# Shaping a minibinder against a DUF3224 protein

The starting design is a 64-residue helical minibinder that lays helix 3 across the strands of its target, a DUF3224 domain-containing protein from Actinomycetota.

Target sequence: MPSLAKSSFTIDNRDNTPVEWNGGPMTRARWTKTFTGELTGTSVVELILLGPDGDGPAIYLGVERFDCELAGRKGGFLLIHSASMLGEAHEASWTIVPGSGTGELAGLSGRGEITPEHDLILHYDLEE

Starting binder sequence: GEVDFKKFKTPEEMKEYMKKELPDDAKKRLEFLRRALRVTKDADKLIFLLNEMNIVAKLLAKKQ

This is the structural model for those sequences.
Amino acid sequence: MPSLAKSSFTIDNRDNTPVEWNGGPMTRARWTKTFTGELTGTSVVELILLGPDGDGPAIYLGVERFDCELAGRKGGFLLIHSASMLGEAHEASWTIVPGSGTGELAGLSGRGEITPEHDLILHYDLEE
Amino acid sequence: GEVDFKKFKTPEEMKEYMKKELPDDAKKRLEFLRRALRVTKDADKLIFLLNEMNIVAKLLAKKQ
């Protein structure tokens, strides 16, 4: 049942600000992107990043808001994405926030993944 | 070997290095990425490294 959309993107602007913290290099960031392919449009992602100081944890967490066209439908949605290395564990996830769809994307849900080329694949359902 | 991770100015340069210089071995690629991560302060590289680790880890899990 889930539909699939593959899209590539460029990062058009990066606004990175160090966060003062003694536990490692931490950054707050706001990046803008332009998507082409099966999803077209733009996004803004709000990020928190923690790089390791040596063998410490490494994480990024982002909430990305889209203004786009997907499967011929115009609207917006939120994507939560993160990746981490905590000790030997490495995790990543991309989730379309249920209830975040706007306009013709109301009812959108699903998840994402990235390709080896670092393109975005959305596996989505559109109710309503 | 003794790779100077600071020589990579962009994630694309690091990806190219991995393609050309590392064996096609998911464990060795993960070890390279962990070493790079330990010294990375740049946000672009951090995101690339964490995402690339996810990609390579999937390949390793698939091969067992």
């Amino acid at each position: 049942m889930p539909s699939l959309a593959k899209s590539s993107f460029t990062i058009d602007n990066r606004d990175n600000t160090p966060v003062e913290w003694n536990g490692g290099p931490m950054t707050r960031a706001r990046w803008t992107k332009t998507f082409t392919g099966e999803l077209t449009g733009t996004s803004v992602v709000e990020l928190i990043l923690l790089g390791p100081d040596g063998d410490g944890p490494a994480i990024y967490l982002g909430v990305e808001r889209f203004d786009c066209e997907l499967a011929g439908r115009k609207g917006g949605f939120l994507l939560i994405h993160s990746a981490s290395m905590l000790g030997e564990a490495h995790e990543a996830s991309w989730t379309i926030v249920p209830g975040s769809g706007t306009g013709e994307l109301a009812g959108l849900s699903g998840r994402g993944e990235i390709t080896p080329e670092h393109d975005l694949i959305l596996h989505y359902d559109l109710e309503e | 070997g003794e790779v100077d991770f600071k020589k990579f100015k962009t994630p694309e340069e690091m990806k190219e290095y991995m393609k050309k210089e590392l064996p096609d071995d998911a464990k060795k690629r993960l070890e390279f990425l962990r070493r790079a991560l330990r010294v990375t302060k740049d946000a672009d590289k951090l995101i690339f490294l964490l995402n690339e680790m996810n990609i390579v880890a999937k390949l390793l899990a698939k091969k067992q």

Binder I47 and L50 rest on a largely hydrophobic surface that includes target W31, Y60 and M85. Around them, binder D44, R34, R38 and K58 form salt bridges with target R14, E88, D55 and E113, respectively.

All structures and changes in binding described here are predictions, not measurements. Each variant is compared with the template, the best design up to that point.

## Helix 3 on the strands, with helix 2 alongside

Q: What happens when helix 3 receives I47L, F48L, L50K and A57P?

A: The combination is predicted to diminish binding sharply, and the template stands. No reliable placement emerges, so only the old contacts are known. Binder L50 covers target A58, I59, Y60, A83, S84 and M85, where lysine would probably bury a charge. Proline could also distort the helix, and the leucines alter side chains that meet target W31 and H118. Any of these could contribute.

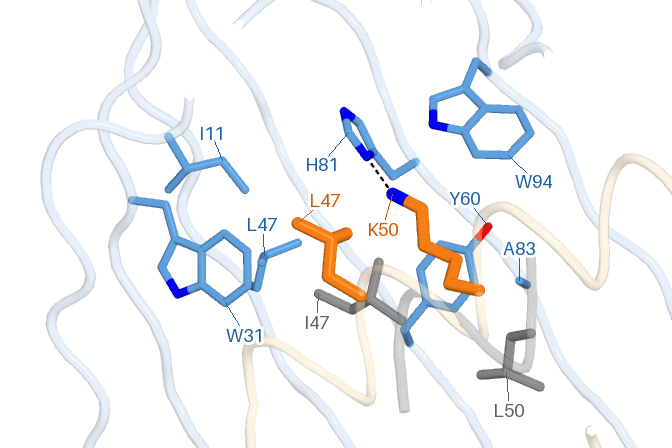
L50K and I47L near target W31, L47, Y60 and A83, with old side chains gray, new ones orange and target residues blue. In every panel, a dashed line is a polar contact in that particular model; the text counts only contacts that most of the models share.

Q: How does R38Y in helix 2 fare alongside L50Q?

A: Predicted binding is again greatly diminished, with no trustworthy pose. Tyrosine cannot reproduce binder R38's salt bridge to target D55, while glutamine brings a polar amide to the greasy site that held binder L50. Both are plausible costs, and neither mutation is kept.

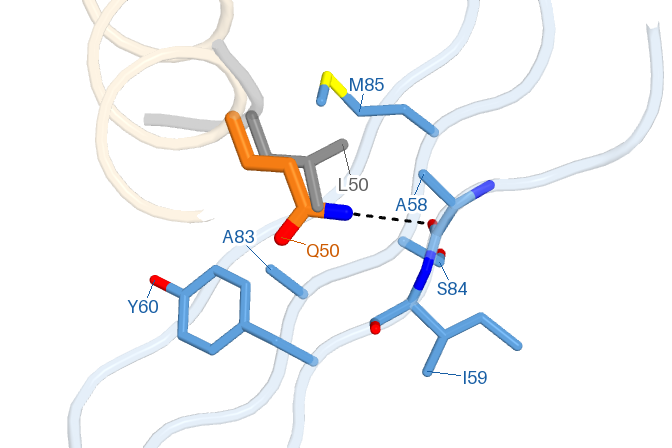
L50Q beside target A58, I59, Y60 and M85.

Q: What do R34Y and L37M do together in helix 2?

A: They are predicted to diminish binding and are dropped. Binder R34 pairs with target E88, and binder L37 leans on target A58 and M85. Tyrosine gives up the charge and methionine the branched shape, but the new pose is too uncertain to show which matters.

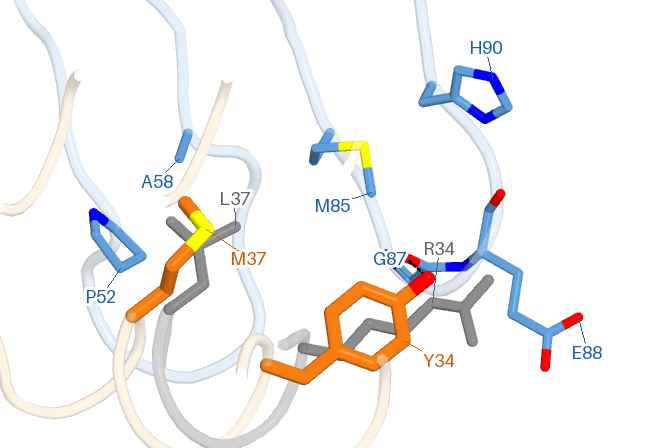
R34Y and L37M near target A58, M85 and E88.

Q: What follows from R38L in helix 2 and K58F in helix 3?

A: The model predicts greatly diminished binding and cannot place the binder with confidence. Both mutations swap a positive side chain for a hydrophobic one, so losing the salt bridges to target D55 and E113 may be responsible. The template is unchanged.

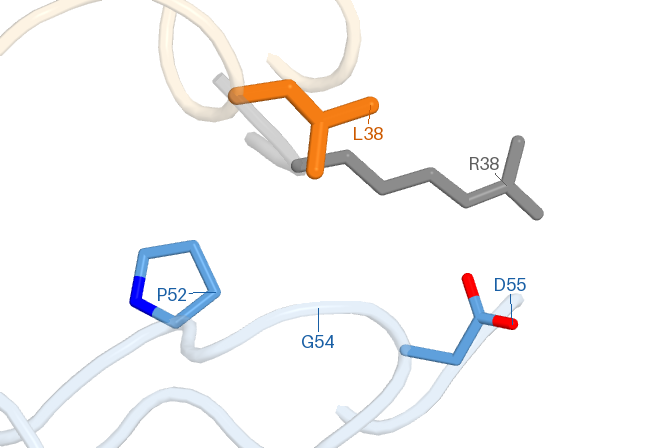
R38L near target P52, G54 and D55.

Q: What is the effect of D44E and I47V, early in helix 3?

A: This pair is predicted to boost binding and enters the template. Binder E44 retains aspartate's salt bridge to target R14 and its contact with W31. Binder V47 still meets target W31 and Y60 but no longer reaches target L47 or L49. The longer acid may pair more comfortably, or the smaller valine may let the helix settle; their contributions cannot be separated.

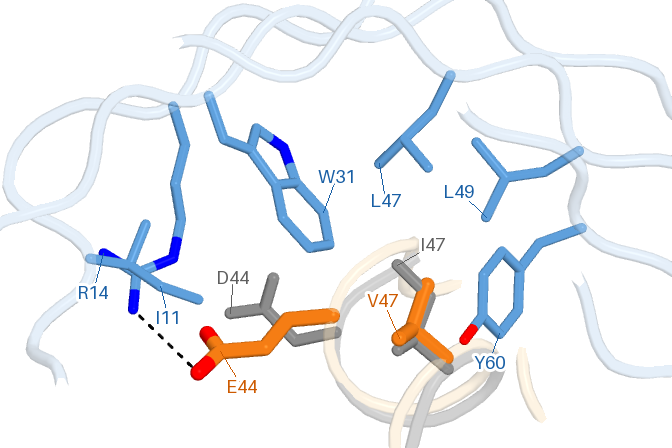
I47V and D44E beside target R14, W31 and Y60.

Q: How does the template respond to L37K with E44M?

A: Binding is predicted to diminish, so both are discarded. Binder K37 keeps leucine's contacts with target A58 and M85 and trades the one with P52 for hydrogen bonds to the backbone of target G54 and G56. Binder M44 touches target R14 but loses the salt bridge and the W31 contact. The new hydrogen bonds apparently do not compensate.

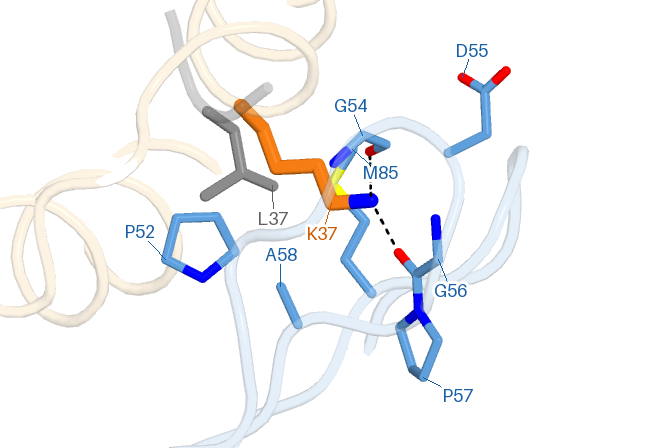
L37K among target P52, G54, G56, A58 and M85.

Q: What about L37F and L50F, on neighboring helices?

A: A steep drop in binding is predicted, without a dependable pose, and the template stays. Both binder leucines adjoin target A58 and M85. Phenylalanine is also hydrophobic, but its broad, rigid ring may crowd this shared surface.

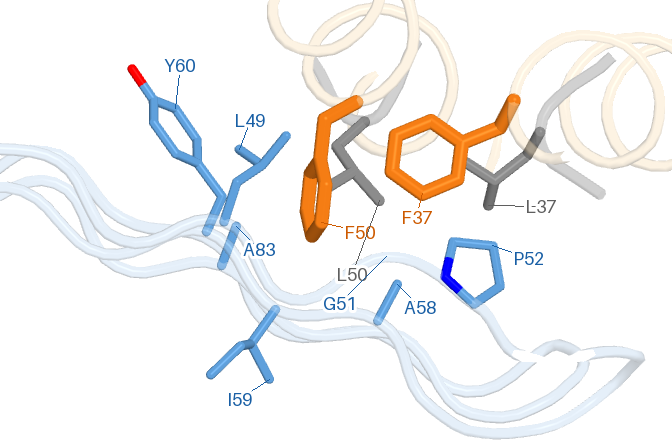
L50F and L37F near target P52, A58, I59 and Y60.

Q: How do L30I and L37E, both in helix 2, compare with the template?

A: They are predicted to diminish binding greatly and are set aside. The pose is unresolved. Glutamate would put a charge against target P52, A58 and M85, which suggests a cost for shedding its water. Isoleucine might also disturb the contact between binder L30 and target H90.

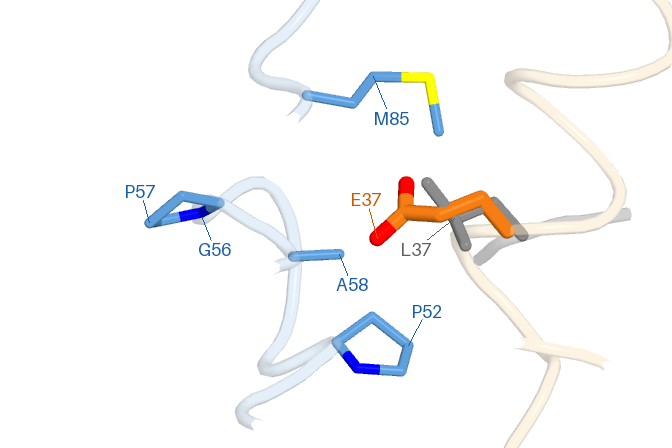
L37E near target P52, A58 and M85.

## The rim of the interface and the target's loops

Q: What results from A43G and F48Q in helix 3?

A: Predicted binding is much diminished, and neither is retained. Binder G43 only grazes target L49, which alanine rested against, and Q48 makes no lasting replacement for phenylalanine's contact with target H118. Both give up nonpolar surface, and glycine may also loosen the helix.

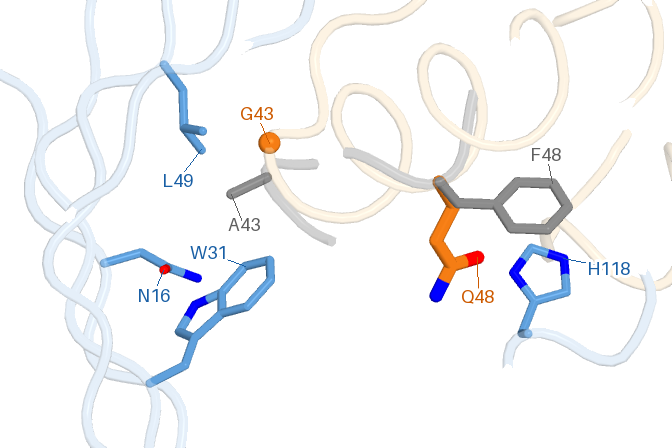
A43G and F48Q with target L49 and H118.

Q: What do K15R in helix 1 and L30E in helix 2 bring?

A: The pair is predicted to diminish binding, leaving the template in place. Binder R15 lies against target H118 instead of making lysine's hydrogen bond to the backbone of target P116. Binder E30 largely loses leucine's contact with target H90. These losses may outweigh the contacts gained elsewhere.

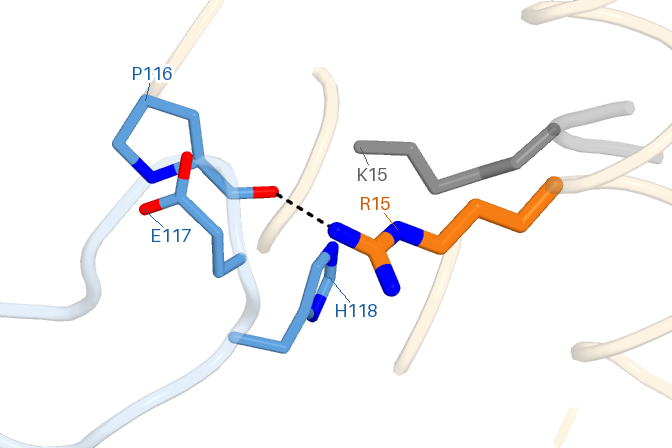
K15R beside target P116, E117 and H118.

Q: What happens with L30F and R34M in helix 2?

A: Binding is predicted to stay about level, and the template is retained. Binder position 30 shifts from target H90 to M85. Binder M34 still touches target M85 but cannot form arginine's salt bridge with E88. That bridge seems dispensable here, perhaps because the added nonpolar contact offsets it.

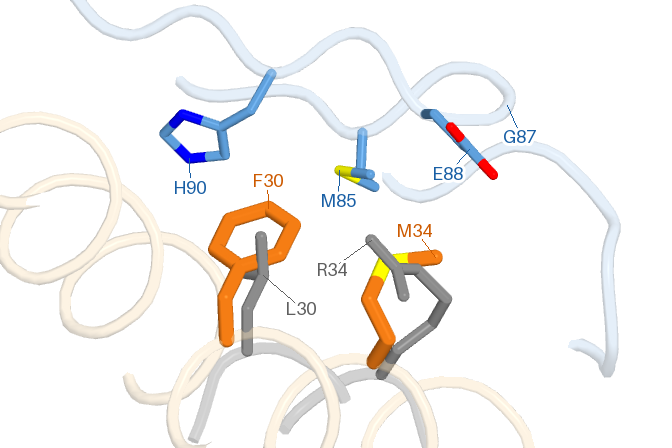
R34M and L30F near target M85, E88 and H90.

Q: How does helix 3 respond to A43P and N54Y?

A: These mutations are predicted to boost binding, and both are carried forward. Binder P43 adds target N16 and T27 to alanine's contact with L49; proline is often tolerated at the start of a helix. Where asparagine met only target A92, binder Y54 also reaches W94 and I114 and hydrogen-bonds to target E113. Either extension of the interface could account for the gain.

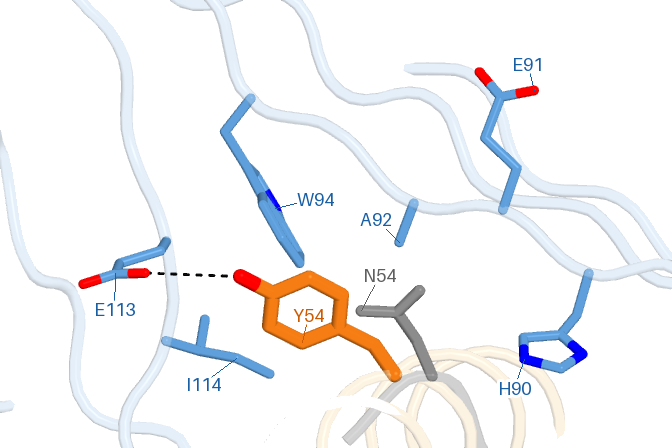
N54Y beside target A92, W94, E113 and I114.

Q: What does R34M do when paired with E52D in helix 3?

A: Here the prediction is diminished binding, so the template holds. Binder M34 touches target E88, as arginine does in this template, and adds M85. Binder D52 preserves glutamate's hydrogen bond to target H118, but binder K15 loses its bond to the backbone of target P116. Since R34M featured in a neutral variant, suspicion falls on the shorter acid, though the backgrounds differ.

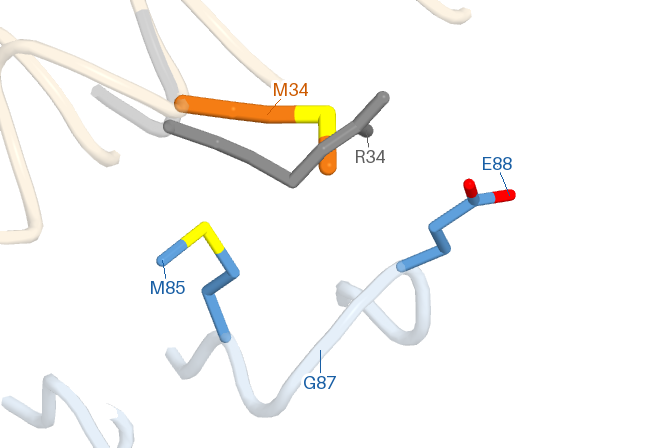
R34M near target M85, G87 and E88.

## Along the contact face of helix 3

Q: What is the outcome of L50F with L59R, farther along the same helix?

A: They are predicted to diminish binding severely and are rejected. Binder F50 keeps most of leucine's neighbors but loses target M85, while binder N51 no longer rests against target Y60. Position 59 has no persistent target contact in either form. A poorly fitting ring is the likelier cause, consistent with the earlier L50F variant.

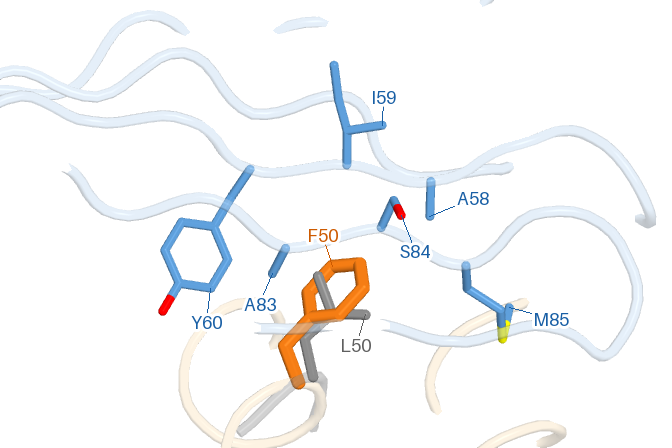
L50F against target A58, I59, Y60 and M85.

Q: How does the binder fare with E44D and V47S?

A: A large loss of binding is predicted, so E44 and V47 remain. Binder D44 keeps the salt bridge to target R14 and adds a hydrogen bond to N16. Binder S47 touches target W31 but loses valine's contact with Y60. Serine may be too small and polar for these aromatic neighbors, although the shorter acid could share the blame.

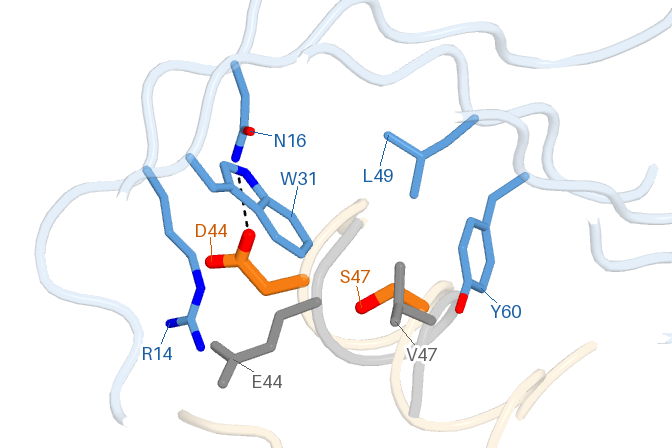
E44D and V47S near target R14, N16, W31 and Y60.

Q: What changes with E52Q and K63Q?

A: Together they are predicted to boost binding and become part of the template. Binder Q52 exchanges glutamate's hydrogen bond to target H118 for one to the backbone of P116, and nestles against that proline. Unlike a carboxylate, its amide can donate to a backbone carbonyl. Binder K15 meanwhile moves its bond to the backbone of target E117. Position 63 stays clear of the target, making Q52 the likelier contributor.

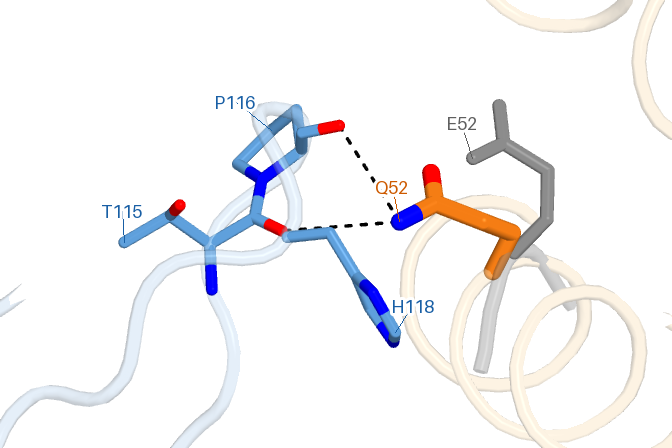
E52Q beside target T115, P116 and H118.

Q: What comes of E12D, R34K, M53I and I55V, spread over all three helices?

A: Binding is predicted to get a boost, and all four are adopted. Binder K34 replaces arginine's hydrogen bonds to target G87 and H90 with an E88 salt bridge and an M85 contact. Binder I53 keeps target H90 but lets go of M85, and V55 keeps target I114 and P116 but not T115. Position 12 makes no sustained target contact before or after. The salt bridge may help, but no mutation is tested alone.

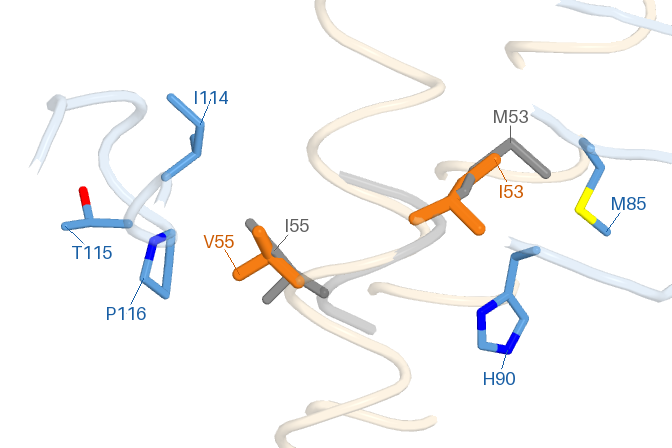
I55V and M53I near target M85, H90, I114 and P116.

Q: How does E44D perform alongside Q52R?

A: This variant is predicted to diminish binding sharply and is dropped. Binder D44 gains a hydrogen bond to target N16 but loses the R14 salt bridge and the contacts with I11 and W31. Binder P43 also slips from target N16 and L49. Binder R52 bonds to the backbone of target P116, where glutamine now uses T115, and touches H118. The losses around the shorter acid look more costly, though arginine cannot be cleared.

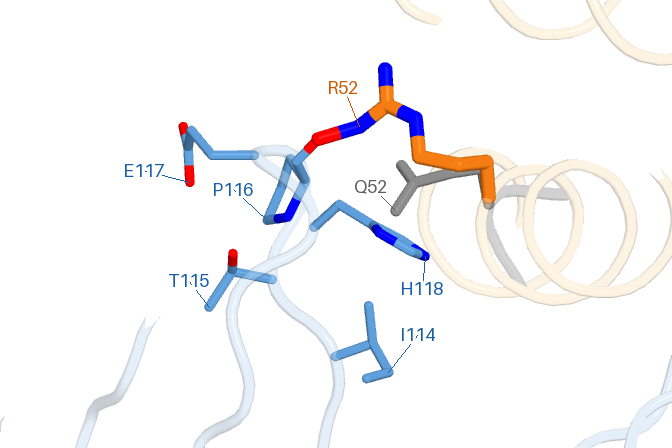
Q52R beside target T115, P116 and H118.

## Helix 2 and the adjoining loop

Q: What do K27V in helix 2 and T40A in the loop do?

A: They leave predicted binding essentially unchanged, and the template is kept. Binder position 27 has no stable target contact either way. Binder A40 only brushes target P52, which threonine rested against, while binder P43 gains target W31. The threonine contact seems to be minor or easily offset.

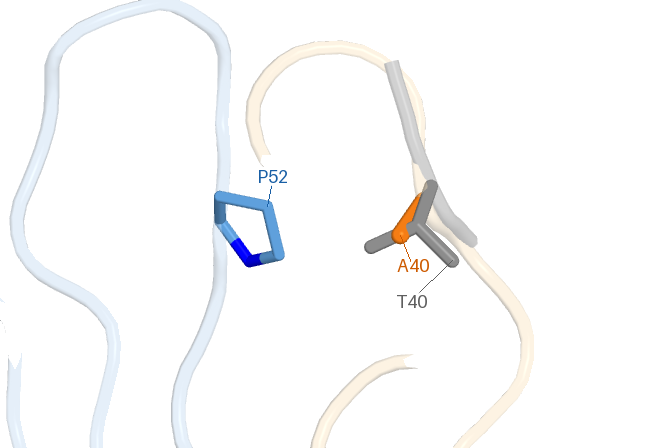
T40A beside target P52.

## What the target asks of a binder

The best design carries E12D, R34K, A43P, D44E, I47V, E52Q, M53I, N54Y, I55V and K63Q. Together they are predicted to boost binding greatly over the start, with a confidently modelled interface.

Final binder sequence: GEVDFKKFKTPDEMKEYMKKELPDDAKKRLEFLKRALRVTKDPEKLVFLLNQIYVVAKLLAKQQ

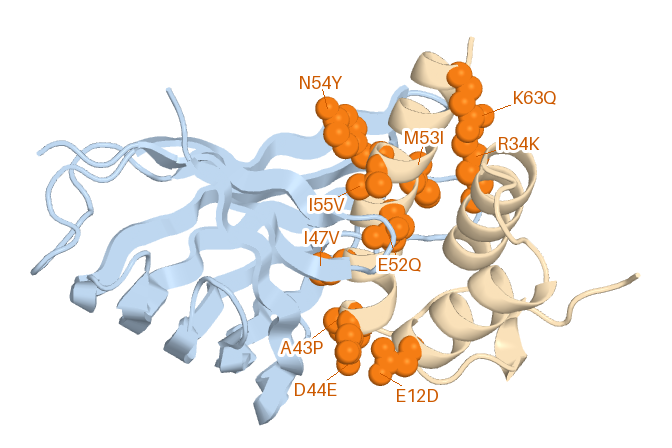
The final complex, with the target pale blue, the binder pale orange and side chains that differ from the start as orange spheres.

The predictions favor a core of aliphatic side chains: binder L50 and L37 over target A58 and M85, and V47 against target W31 and Y60. Binder N51 adds a hydrogen bond to Y60. Around this core they favor P43 near target L49, E44 reaching target R14, F48 against target H118, and Y54 over target A92 and W94. Binder Q52 and K15 bond to the backbone of the target's T115 to E117 stretch, with V55 resting on P116 and I53 on target H90. Binder K34 pairs with target E88, though a charge there seems optional.

They disfavor polar, charged or aromatic replacements for binder L50, any of the tested replacements for L37, and the loss of nonpolar surface at 43 and 48 or of valine to serine at 47. Variants that remove binder R38, shorten the acid at 44, or put aspartate or arginine at 52 also fare worse. Because every variant combines mutations, these preferences are inferences, strongest where several variants agree.